User: The target is thioredoxin 1 from Nocardia: MIHTLLSAEDFRQALANNAKVVVYCQVERDPECQDIKKELDHLAEEHADISFFALDLETVRDAVGQELDDRVEPPSYYLFLDGKRIDVAHGAAQNLTTALNAHF

The starting design is a 77-residue minibinder: SARIRRQIAIVKRLIRTLVRILEALERRGDSEEIRRAIRIVKALIAILNRMYLDLIEALEEAEEEEEEEEGGEGEEN

The two are predicted to dock like this:
Amino acid sequence: MIHTLLSAEDFRQALANNAKVVVYCQVERDPECQDIKKELDHLAEEHADISFFALDLETVRDAVGQELDDRVEPPSYYLFLDGKRIDVAHGAAQNLTTALNAHF
Amino acid sequence: SARIRRQIAIVKRLIRTLVRILEALERRGDSEEIRRAIRIVKALIAILNRMYLDLIEALEEAEEEEEEEEGGEGEEN
Repeated sequence: MIHTLLSAEDFRQALANNAKVVVYCQVERDPECQDIKKELDHLAEEHADISFFALDLETVRDAVGQELDDRVEPPSYYLFLDGKRIDVAHGAAQNLTTALNAHF
Repeated sequence: SARIRRQIAIVKRLIRTLVRILEALERRGDSEEIRRAIRIVKALIAILNRMYLDLIEALEEAEEEEEEEEGGEGEEN
């Protein structure tokens, strides 16, 4: 459903292969992030034209931190269009829904 | 582990507030005073991020100890 990015190469390929991308930046051990991931599975089903990915900041922050920025704080959602970052949302999944409606 | 969860929630709220402040500072222009404030806020975010991850580790350890105690008693029965 939502694919986990395990490396900087996975991150670059996700952006190169998909026009509309959402990257969910989480700490998987955090219960709030686990609850949000369940909500994102539903959003992904509702938005077949958008590719959703998860990225665990404990394992890949250093590998992708330069590409996201130094303020990547979980839970956060990075929106990309054609490889360019167009928005960042934080907090509750409703904030992601709001950003999706504004841009996609 | 309830205390630890509350501490995590507090730290996450502080980080989010500081990120909003950082974004506001970046919109205000490029003076030495603003650049200094940005450096300070980034340092605070880094400190709080380390604290958040330490608390996540503490929560996981507390939950493992609870599971070991529960599992040990169950095995004896």

How does it sit?

Reply: Every structure and binding outcome here is computed, and none is measured. Two binder helices meet the target. On helix 1, K12 forms salt bridges with target D30 and E32, while V19 and L22 pack against target R71 and E26 pairs with its charge.

On helix 2, K42 pairs with target D70. Y52, L53, I56 and L59 cover a target patch made of V27, R29, D30, P31, E58 and P74, with Y52 also hydrogen-bonding to D30. Binder E57 and E60 form salt bridges with target R29.

User: Would V19→I, E26→D and I56→L together strengthen the binder's grip?

Reply: Yes, the predicted grip is stronger, and this becomes the template, the best design so far, on which further edits build. The larger I19 reaches target E73 as well as R71. D26 keeps the salt bridge to R71, and L56 packs against target R29 and D30 as I56 does. The added reach may help, but no edit is tested alone.

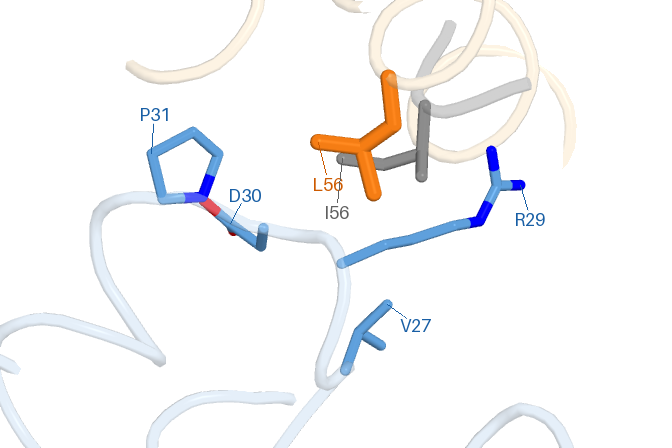
I56→L beside target V27, R29, D30 and P31, with the old side chain gray, the new one orange and target residues blue. The close-ups each come from a single predicted structure, whose polar contacts are dashed; some don't hold up in repeat predictions, and the text doesn't count them.

User: Does the K42→D variant bind more tightly than the template?

Reply: No, predicted binding is essentially unchanged, so K42 stays. On helix 2, the lysine pairs with target D70 but lies near the like charge of R71. Aspartate pairs with R71 instead, and trading one salt bridge for another may leave little net gain.

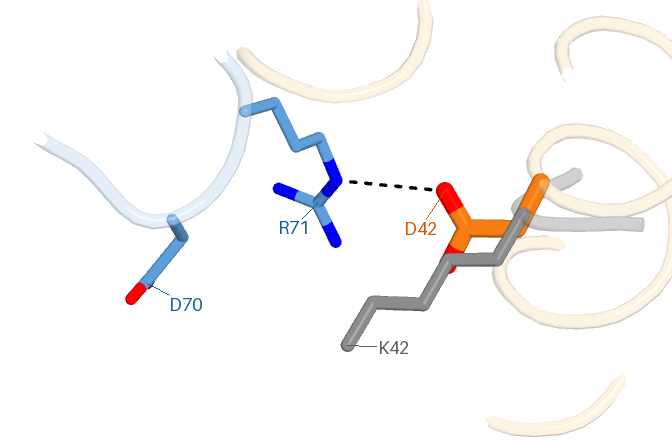
K42→D beside target D70 and R71.

User: Are K12→N and I19→Y, taken together, neutral for binding?

Reply: No, they are predicted to be severely detrimental, and both are dropped. The variant has no reliable placement on the target, so its contacts can't be read. Asparagine lacks the charge that pairs with target D30 and E32, and tyrosine may be too bulky beside R71 and E73. Either helix 1 edit could be responsible.

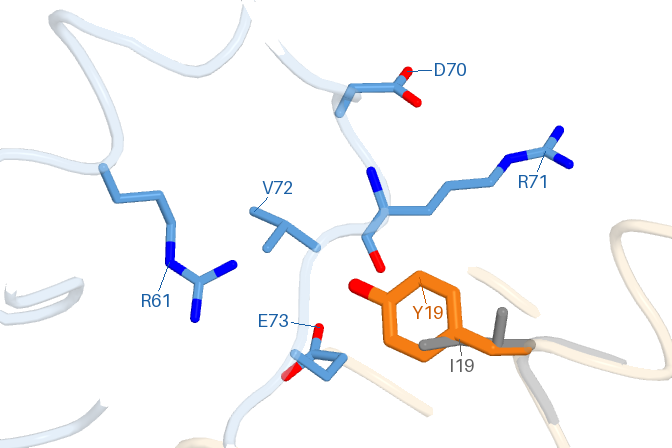
I19→Y laid onto the template's pose, with target R61, D70, R71, V72 and E73.

User: Will N49→L let the binder engage the target more strongly?

Reply: No, less strongly in the prediction, so N49 stays. On helix 2, the asparagine only grazes target R61, and leucine merely brushes R61 and P74. Elsewhere, binder L53 gains packing against V27, but K42 loses its bridge to D70 and L59 leaves P31. Leucine seems to shift the fit without making a firm contact of its own.

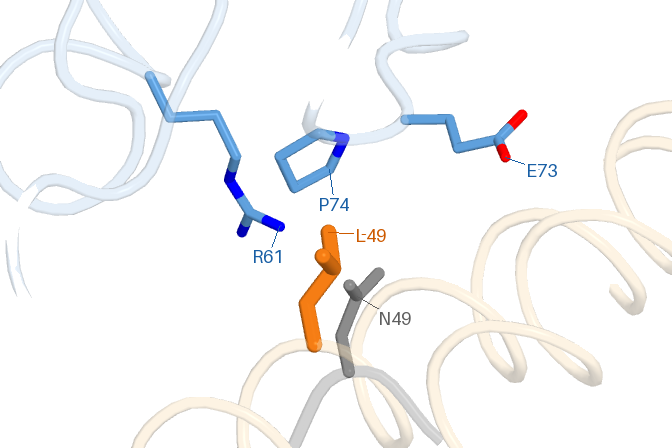
N49→L beside target R61, E73 and P74.

User: Does E23→N impair binding?

Reply: No, it improves predicted binding and joins the template. On helix 1, the glutamate hardly reaches target R71, whereas the shorter, neutral asparagine hydrogen-bonds to it. That bond plausibly outweighs the accompanying loss of the bridge from binder K42 to target D70.

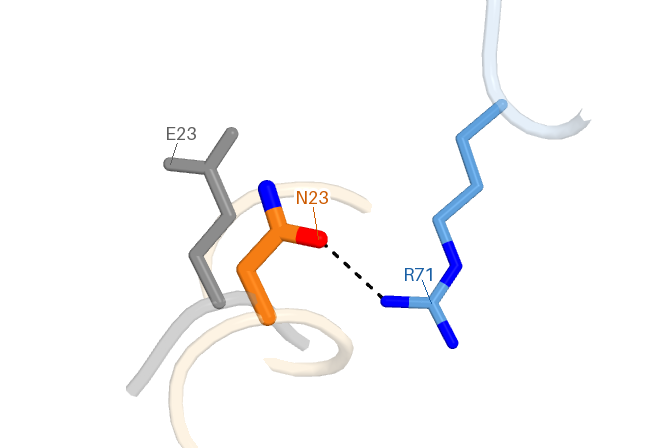
E23→N beside target R71.

User: After N23→D, D26→E and E57→D, how well does the binder bind?

Reply: Probably less well, by the prediction, and the template is kept. D23 replaces the hydrogen bond to target R71 with packing and a salt bridge, and E26 maintains the bridge at its position. D57 pairs with target R29, which E57 only skims in the template. Binder K42 also no longer sits close to R71. These contacts look favorable and don't explain the decline.

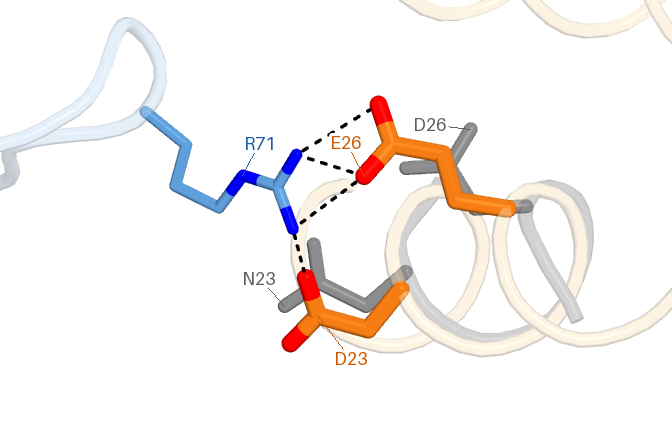
N23→D and D26→E beside target R71.

User: Would the binder edits E32→P and E33→R strengthen its grip?

Reply: No, predicted binding stays roughly where it is, and neither is kept. These helix 2 positions make no lasting contact with the target before or after.

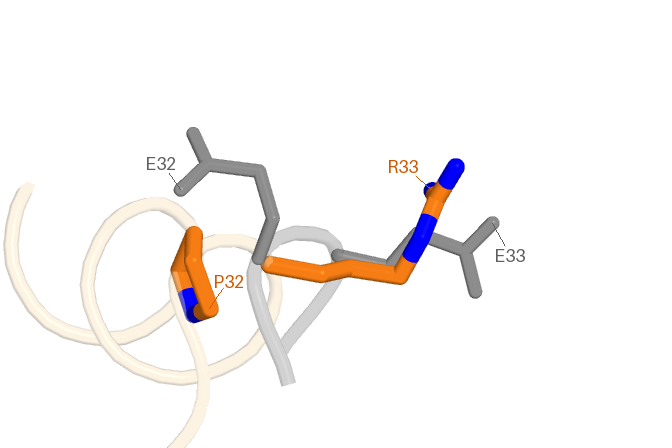
E32→P and E33→R, with no target residue close enough to draw.

User: With N49→W and E57→D, does the binder bind more tightly than the template?

Reply: Yes, it is predicted to, and both edits carry forward. Where asparagine just grazes target R61, tryptophan packs against V27, L57, R61 and P74. Its broad ring may span a gap that leucine cannot. D57 also turns a glancing contact with target R29 into a salt bridge, so this round can't divide the credit.

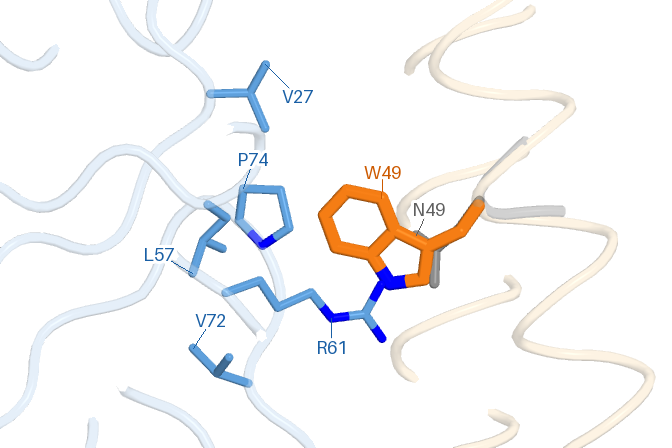
N49→W among target V27, L57, R61, V72 and P74.

User: Is D57→A neutral as far as binding goes?

Reply: No, it is predicted to be detrimental, so D57 stays. Alanine loses the salt bridge and scarcely touches target R29. This single edit suggests that the pairing contributes, although D57 also appears in the weaker triple variant earlier.

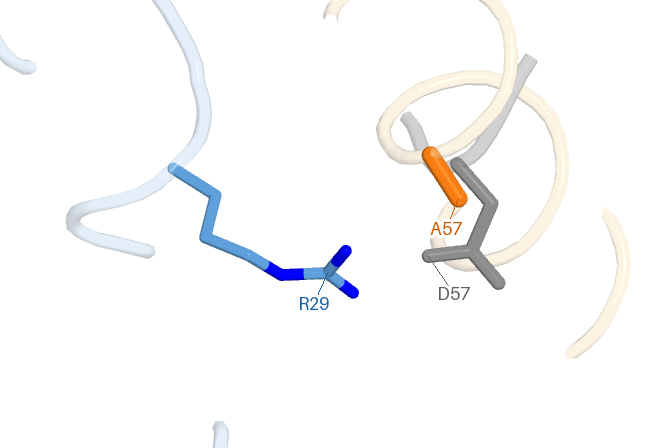
D57→A beside target R29.

User: Will the binder edits R20→D and E32→P let it engage more strongly?

Reply: No, about as strongly in the prediction, and neither is adopted. Neither position, on helix 1 or helix 2, holds a contact with the target in either form. Binder R16 gains a hydrogen bond to target H90, with no evident benefit.

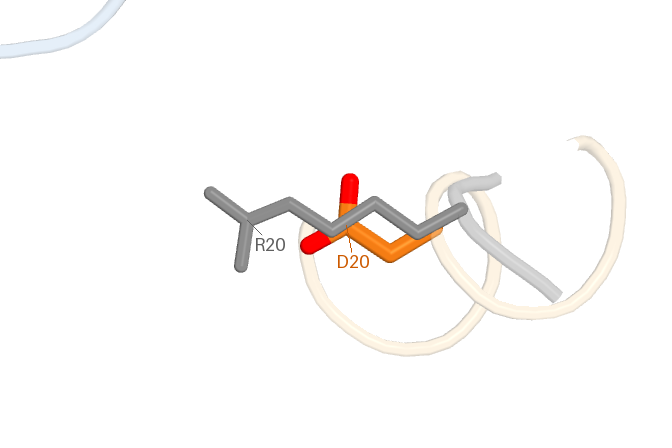
R20→D, with no target residue near enough to show.

User: Does I15→M impair binding?

Reply: Yes, predicted binding is impaired, so I15 remains. On helix 1, the isoleucine packs against target E73, while methionine makes no steady contact. The branched side chain probably holds that spot better than a flexible one, and new packing between binder K12 and target P74 doesn't compensate.

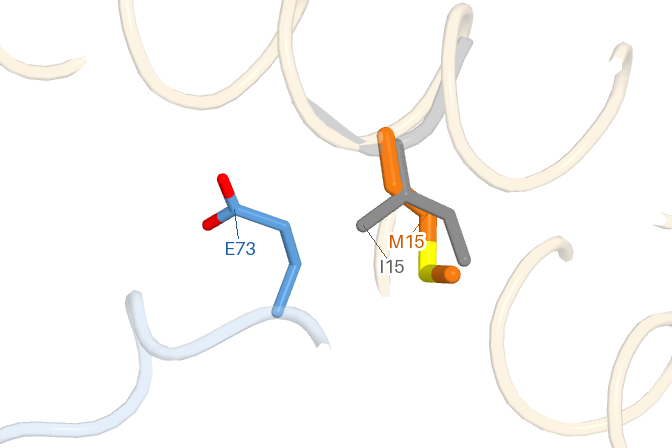
I15→M beside target E73.

User: After D54→E, how well does the binder bind?

Reply: About as well as before, the prediction says, so D54 stays. The edit lengthens an acidic side chain on helix 2, but neither version engages the target.

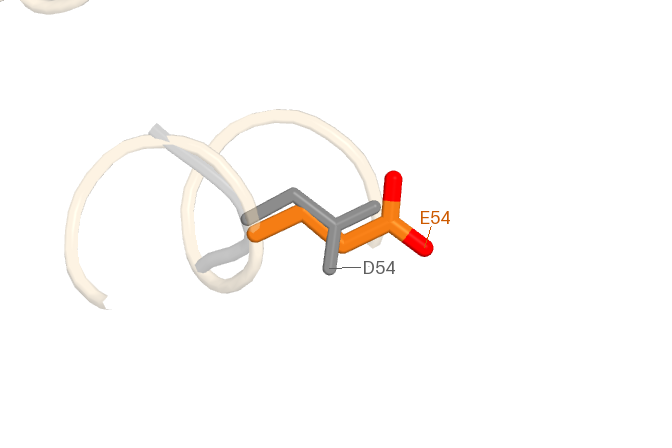
D54→E, with no target residue within drawing range.

User: Would E68→A and G71→I strengthen the grip?

Reply: No, the modelled grip is much the same, and the template stands. Both positions lie in the binder's acidic far end and lack stable target contacts before and after.

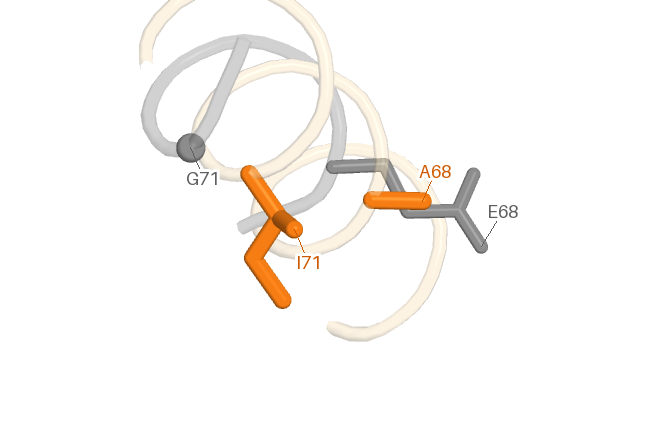
E68→A and G71→I, with no target residue close enough to draw.

User: Does G71→I alone give tighter binding?

Reply: No, predicted binding is essentially unchanged, and G71 stays. The added hydrophobic side chain again finds no steady partner on the target.

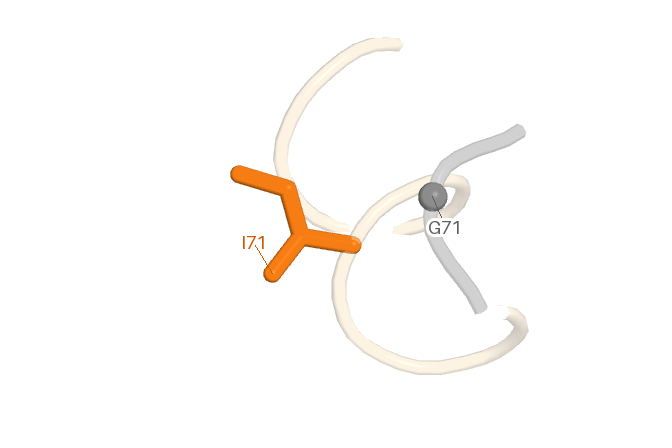
G71→I, with no target residue near enough to show.

User: Are A2→G and E75→D neutral for binding?

Reply: Yes, they are predicted to be neutral, and neither carries forward. They shorten residues at opposite ends of the binder that have no settled target contact either way.

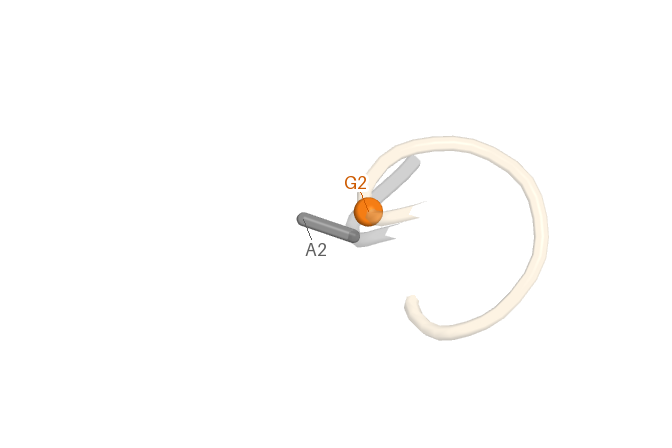
A2→G, with no target residue within drawing range.

User: Will L53→Y let the binder engage the target more strongly?

Reply: Yes, more strongly in the prediction, and it enters the template. On helix 2, L53 packs against target E58 and has a backbone hydrogen bond to R29. Tyrosine gives up that bond but packs against both V27 and E58. Binder W49 trades target V27 and L57 for E73, and K12 gains packing against P74. The larger ring probably covers this patch better, with its neighbors adjusting.

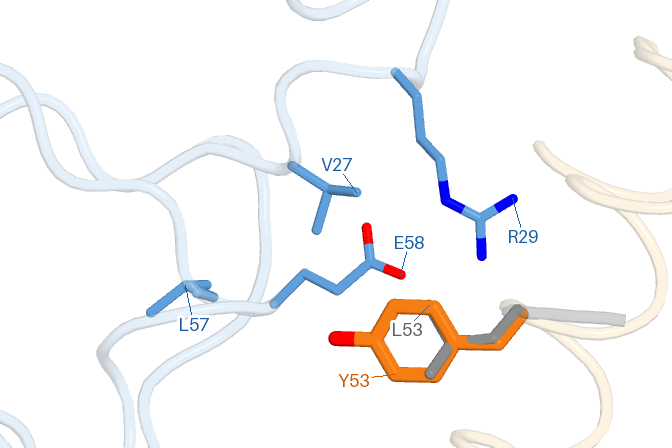
L53→Y among target V27, R29, L57 and E58.

User: Which design is best overall?

Reply: That last template, which carries V19→I, E23→N, E26→D, N49→W, L53→Y, I56→L and E57→D. It is predicted to bind far better than the start, with a confidently modelled interface.

Its sequence is: SARIRRQIAIVKRLIRTLIRILNALDRRGDSEEIRRAIRIVKALIAILWRMYYDLLDALEEAEEEEEEEEGGEGEEN

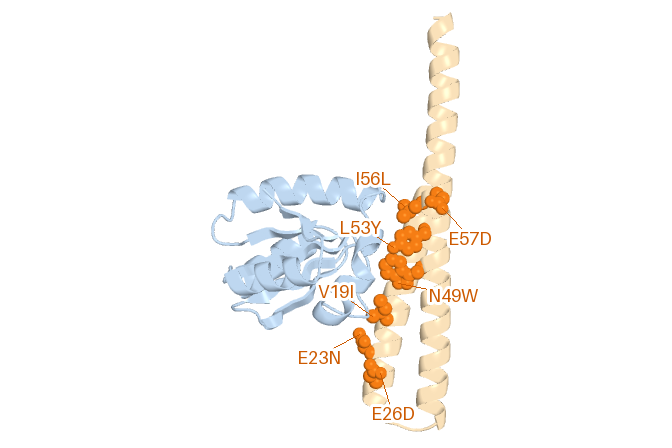
The final complex, with the target pale blue, the binder pale orange and side chains that differ from the start as orange spheres.

User: What does this target want from a binder?

Reply: On helix 2, the predictions favor aromatic rings at binder W49, Y52 and Y53, covering target V27, E58, R61, E73 and P74. Beside them, L56 and L59 supply aliphatic packing along R29, D30 and P31, and acidic D57 and E60 pair with R29.

On helix 1, they favor branched I15 and I19 near target E73, with I19, L22, neutral N23 and acidic D26 around R71. Basic K12 pairs with target D30 and E32, and R16 with E73. Several of these, including Y52 and E60, are never edited, so their support comes from contacts alone.

The predictions argue against methionine at 15, leucine at 49, alanine at 57 and, above all, K12→N combined with I19→Y. Extra salt bridges don't guarantee a gain, and the edits away from the interface make little predicted difference.